Designing a minibinder against a QdtA cupin domain protein

The target was the sugar 3,4-ketoisomerase QdtA cupin domain-containing protein from an Actinomycetota bacterium.

Target sequence: MTDSKSAMPSWARVITEADGLLGVSEFTDMPFVPQRFFWLSAIKGDAIRADHAHRTCHQMLICLAGSLTATITDIDRNVVEHTMSVGTTIHLAPQNWLELSAFSKDAVLGVLASEPYDQSEYITERSEFFGLAS

Starting minibinder sequence: MDERRREAARRFRENLKAQAPYFEKDSDEDADDEFAEVDDEGNLYLHALGRRFLFKVTPDGRLEIRELPR

Folding the sequences together gives this model.
């Protein structure tokens, strides 16, 4: 129950060093083992990306360059907004609606996911998403 | 404790190597020279917007994320 909440994880640290180190994560503390990688780049500044939720998939969002905003809404309609800059890392737990916005021109967001792509576990309708509240 | 860390790191490397052909970008514009690849040791390299990034699994089983020089 508590592990379904998205938050900046204690198992990943933002580090900005002259030698290029951005962050370090502890595999044993991660709530999932990554199985998929994708990235976002060259996103127009007025675009909204993601705009969906996952039933079961976990993601680790890592801002590799530039900046963007991650807005996360849980099934009880609580909203948290994260300004991501280089090294900022967020664990997106299942059953959280994600909107990505305010991409800087140079933004690069890396995403490690717990499952291969499977459209059947996506929730793209807000009414369906808020219907998960038990 | 150290064994659990090494096992998680092994799974991560195996998963990334198996999934590397399917790594994808999501972008509004075609950006030539963008790709991701995994080497024989399971390190993930991302080339995006003229920059290079490394997701390295350290010998002690942690994930280091680093920007590399051009």

All structures and binding changes described here were predicted by computer, and none was observed in an experiment.

The first mutant changed D to E at position 26 and L to R at position 49, and it was superior to the starting design by the score. On binder strand 1, E26 did what the shorter D had done, pairing its backbone with target W39 and S41, touching L40 and forming a salt bridge with the target's R49. The binder's own R49, in a loop, stayed against target S41 and V108, traded D106 for A42 and added a hydrogen bond to the K105 backbone. Binder E29 also reached target K44. A long polar side chain may suit this loop region, but neither mutation was tested alone. Both were carried forward, and this mutant became the reference, the best design so far.

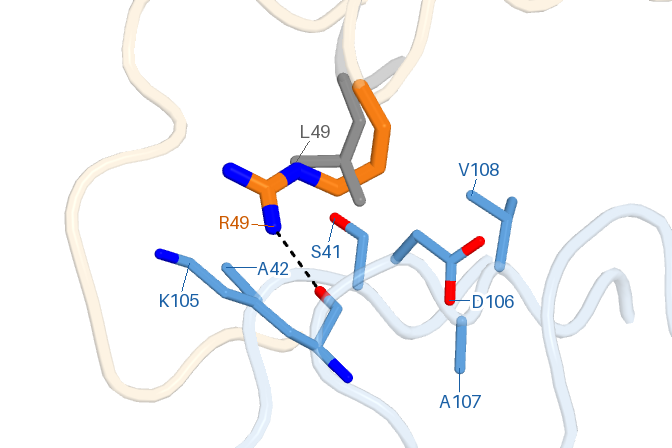
L to R at binder position 49 near target S41, A42, K105, D106 and V108, with the old side chain gray, the new one orange and target residues blue. Throughout, dashed lines are the polar contacts of just the one model drawn; the discussion ignores those that don't recur across predictions.

With A to Y at position 36 and G to F at position 61, computed binding went down. The small A36 on binder strand 2 had lain against target F37 and W39, whereas Y reached only W39, so the ring may have been too large to sit between them. Position 61 merely grazed target F27 as either G or F. Binder R62 also came near the like-charged target R13.

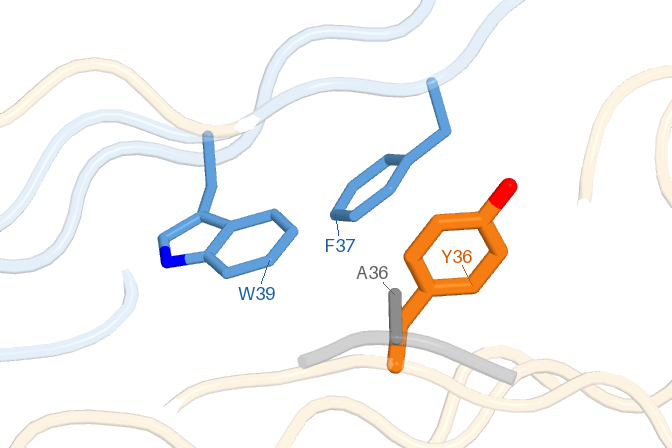
A to Y at binder position 36, with target F37 and W39.

Changing I to V at position 65 left computed binding about level, and the reference stayed. On binder strand 5, V kept the backbone hydrogen bonds to target L22 and G23 and the packing against L22 and I62. Both side chains are hydrophobic and branched at the beta carbon, which suits a strand, and the extra carbon of I seemed dispensable.

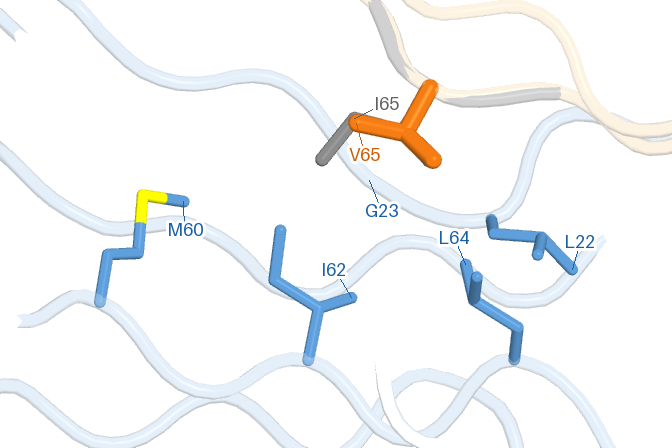
I to V at binder position 65, with target L22, G23, I62 and L64.

The mutant with S to H at position 27 and F to G at position 53 was inferior by the score. Binder loop position 27 only skimmed the target before and after. On binder strand 4, F53 had covered target L64, and G had no side chain to take its place. Nearby, binder I65 lost its backbone bond to target L22. Uncovering a hydrophobic patch with a residue that also destabilizes strands was the likelier cause, though it was not isolated.

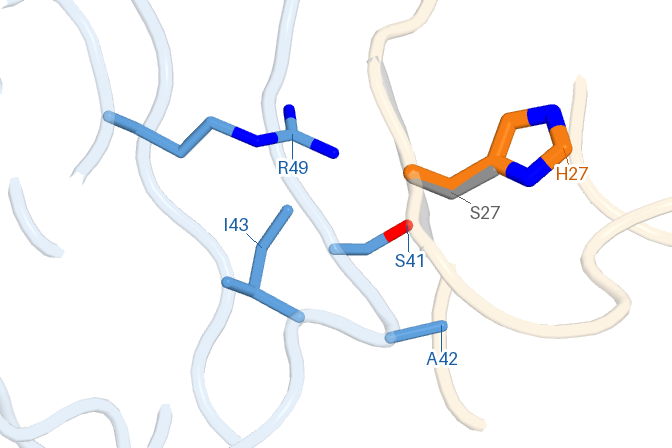
S to H at binder position 27, with target S41, A42, I43 and R49.

Together, A to M at position 36 and L to W at position 46 were predicted to weaken binding greatly. Both original binder residues had packed against target F37 and W39. The mutant could not be placed on the target with confidence, so its contacts were unknown. Enlarging both side chains probably overfilled the space around the target's rings.

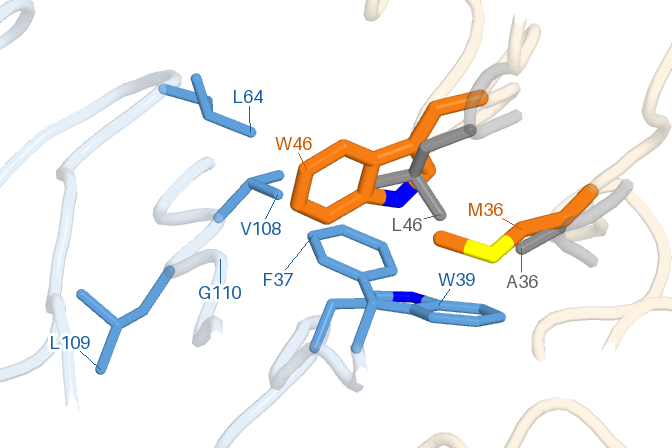
L to W at binder position 46 and A to M at position 36, with target F37, W39, L64 and V108.

Computed binding hardly moved with E to D at position 24 and R to A at position 49. Binder D24 kept the backbone pairing with target W39 and gained a salt bridge to R36. Binder A49 gave up the packing and the K105 hydrogen bond of the longer R, and just brushed target D106 and V108. Either gain and loss cancelled, or R at this position contributed little. Neither mutation was kept.

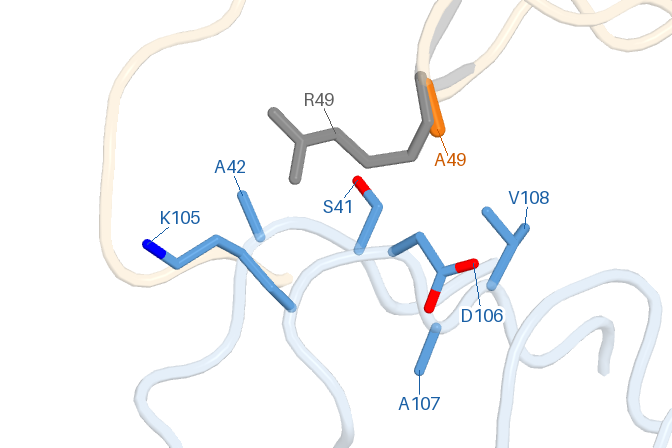
R to A at binder position 49, with target S41, A42, K105, D106 and V108.

A mutant carrying F to M at position 12 and L to Y at position 44 was inferior to the reference by the score. On binder helix 1, M12 still touched target F27 and P34 but no longer L112. On strand 3, L44 had rested on target F37, while Y made no stable contact. Binder A36 also lost target F37, and binder F55 lost L112. The larger, more polar Y may have disturbed the packing around target F37, although the two effects could not be separated.

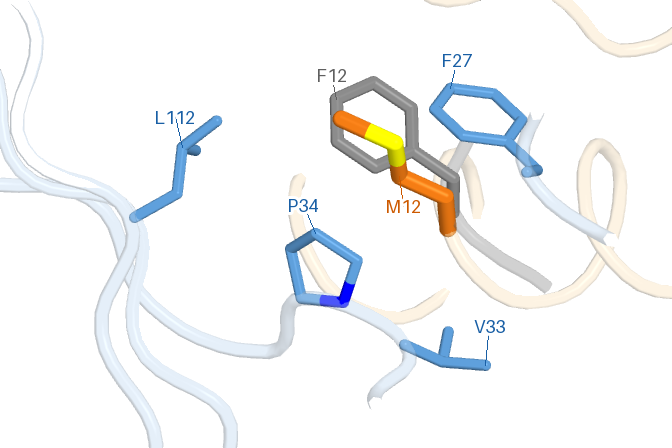
F to M at binder position 12, with target F27, V33, P34 and L112.

E to I at position 67 made no clear difference by the score and was not retained. This residue of binder strand 5 kept its backbone bond to target G20, and I added a contact with L22. The extra hydrophobic contact at the edge of the interface was apparently worth little.

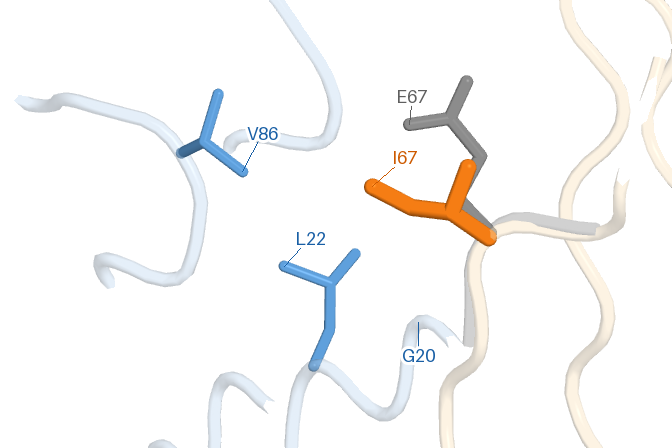
E to I at binder position 67, with target G20, L22 and V86.

Computed binding went down when F to L at position 12 was combined with L to Q at position 46. Like M, binder L12 held target F27 and P34 without reaching L112. Binder Q46 still lay against target F37 and W39, but it put a polar amide beside aromatic rings, where shedding its water was probably costly. Binder L63 also lost its contact with target F27. Either mutation could have contributed.

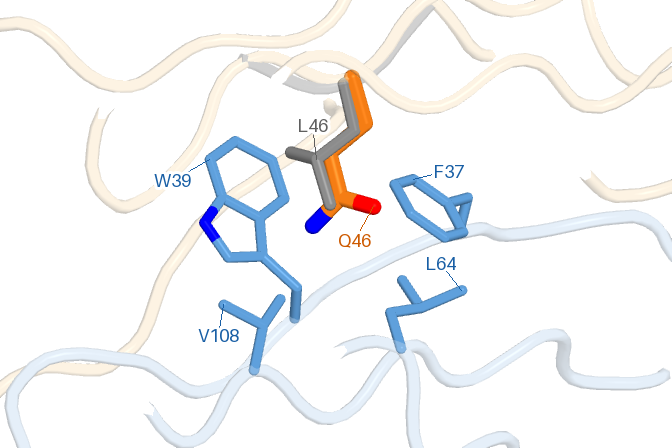
L to Q at binder position 46, with target F37, W39, L64 and V108.

R to Q at position 66 was predicted to leave binding much as it was, so R stayed. On binder strand 5, R66 had touched target G20 and L21, and Q kept only L21. The longer reach and positive charge seemed to add little.

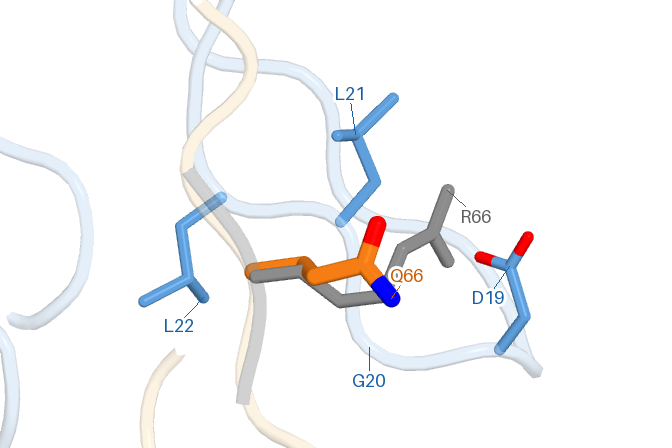
R to Q at binder position 66, with target D19, G20, L21 and L22.

The mutant with R to K at position 62 and E to D at position 67 roughly tied with the reference by the score. Binder K62 preserved the packing on target V24 and E26 and the salt bridge with E26. Binder D67 kept the backbone bond to target G20 and also touched L22. Both mutations conserved charge, consistent with the flat result, and neither was adopted.

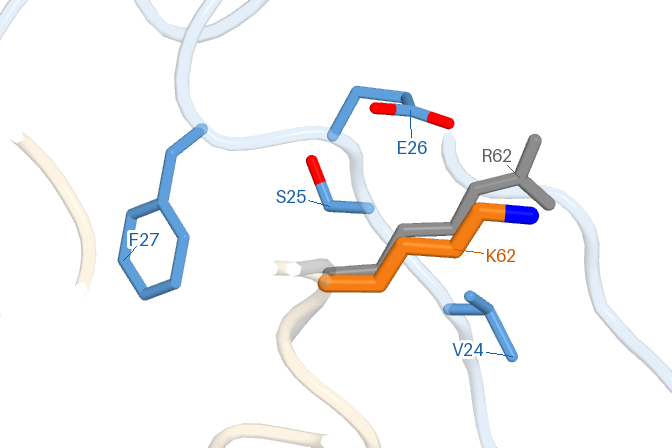
R to K at binder position 62, with target V24, S25, E26 and F27.

K to I at position 25 was predicted to strengthen binding. Both side chains lay against target W39 from binder strand 1. I offers the indole ring a wholly nonpolar surface and favors a strand conformation, which may have steadied the pairing with the target. In keeping with this, the neighboring binder E26 gained a contact with target F38, although binder R49 lost S41. This mutant became the reference.

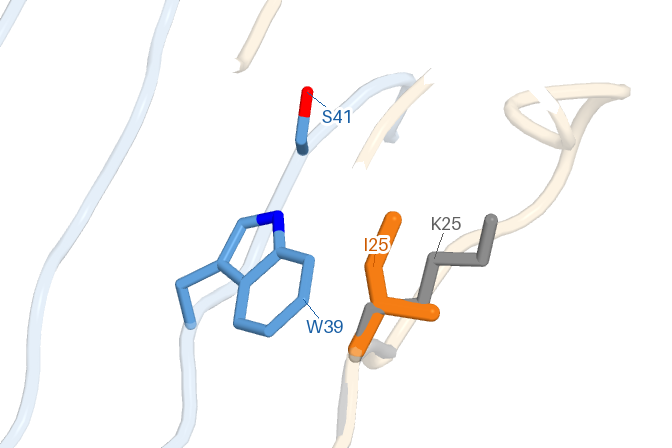
K to I at binder position 25, with target W39 and S41.

On the new reference, R to Q at position 66 again left computed binding essentially unchanged. Here binder R66 had formed a salt bridge and a backbone hydrogen bond with target D19 besides touching G20 and L21, and Q retained just L21. Binder R62 also lost its salt bridge to target E26. These charge pairs evidently mattered little, perhaps because water competed for them. R was kept.

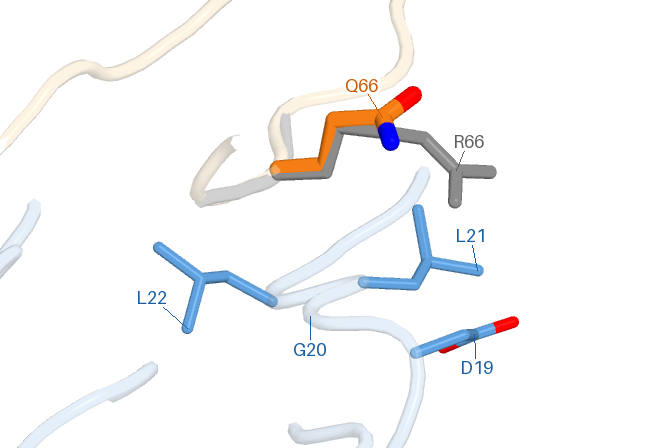
R to Q at binder position 66 in the updated reference, with target D19, G20, L21 and L22.

With F to T at position 12 and N to I at position 15, computed binding went up. On binder helix 1, T12 touched target F27 and P34 but not L112, and I15 stayed on target Q35 while giving up the hydrogen bond that N had made to the P34 backbone. Binder A8 and A9 lost target F27, and binder G61 gained a backbone bond to it. That bond and the loss of L112 had also appeared in the inferior mutants with M or L at position 12, so the contacts did not explain the gain. Both mutations passed into the reference.

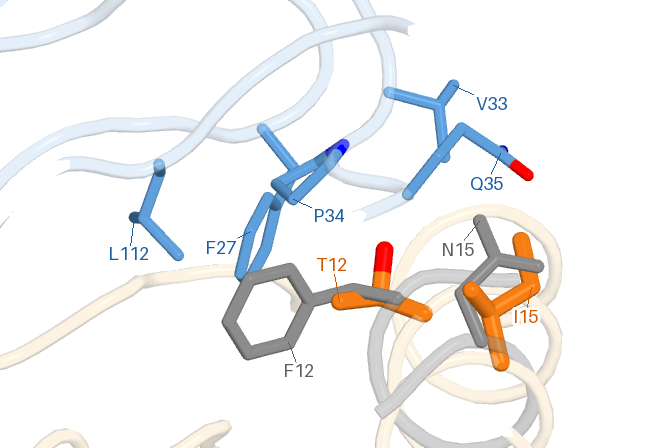
F to T at binder position 12 and N to I at position 15, with target F27, P34, Q35 and L112.

The mutant with S to L at position 27 and I to L at position 65 was far inferior by the score. Binder position 27 remained at the fringe of the interface. Binder L65 lost both its backbone bond and its packing with target L22, lying instead against G23, I62 and L64, and binder F55 lost target I62. Since V had been tolerated at position 65, beta branching may have been what held this strand in place. A cost from position 27 could not be excluded.

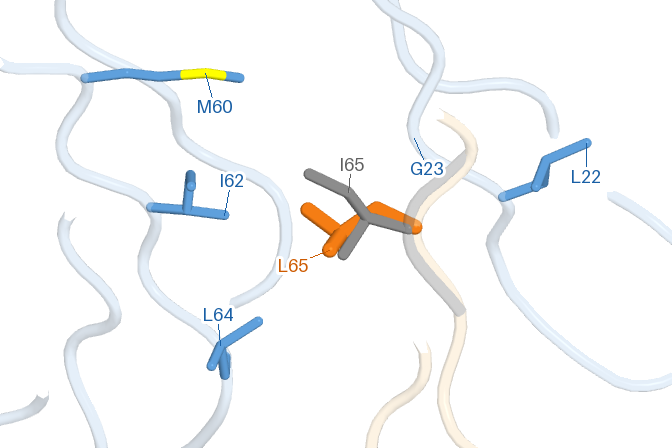
I to L at binder position 65, with target L22, G23, I62 and L64.

F to E at position 23 together with F to H at position 53 sent computed binding sharply down. Binder F23, in a loop, had packed against target F37, whereas E scarcely reached F37 or W39. Binder H53 stayed on target L64 and hydrogen bonded to its backbone, but binder A36 lost target F37 and binder F55 lost I62. Replacing both phenyl rings with polar groups probably loosened the hydrophobic center of the interface more than the new bond could offset.

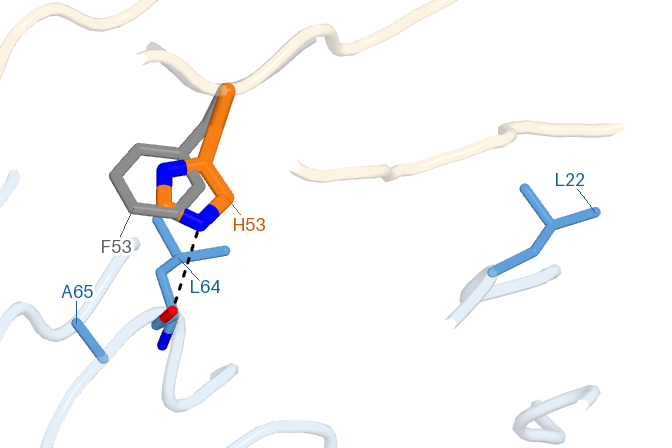
F to H at binder position 53, with target L22, L64 and A65.

The best design overall was the reference carrying T12, I15, I25, E26 and R49. It was far superior to the starting design by the score, and its interface was predicted with confidence.

Final minibinder sequence: MDERRREAARRTREILKAQAPYFEIESDEDADDEFAEVDDEGNLYLHARGRRFLFKVTPDGRLEIRELPR

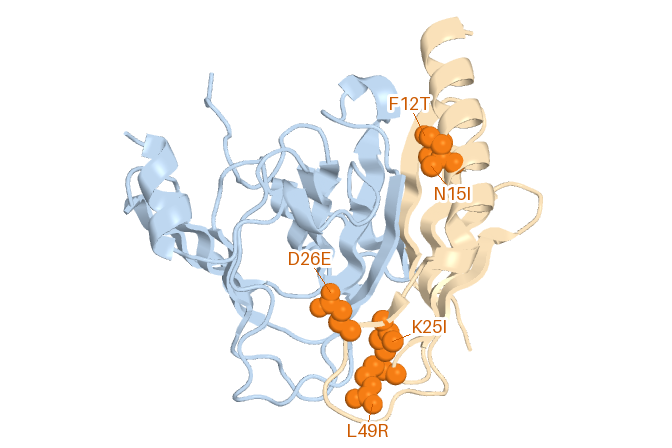
The final complex, with the target pale blue, the binder pale orange and the side chains that differ from the start as orange spheres.

The predictions favored a binder that paired backbones with the target along two stretches: binder positions 24 to 29 with target W39 to A42, and binder positions 61 to 67 with target G20 to F27. Along these, they favored the nonpolar I25 against target W39 and a beta-branched I or V at position 65 against target L22 and I62. Acidic binder residues at 26 and 28 faced target R49. On the helix, T12 and I15 were favored as a pair, and position 12 did not need an aromatic ring.

Between the paired strands, the predictions favored a close hydrophobic fit over target F37, W39 and L64, with a small A at binder position 36, L at 44 and 46, and F at 23, 53 and 55. Mutants that put bulkier residues at 36, 44 or 46, polar ones at 23, 46 or 53, G at 53 or L at 65 all had weaker computed binding, though each carried a second mutation. The substitutions tried at binder positions 62, 66 and 67 made little predicted difference.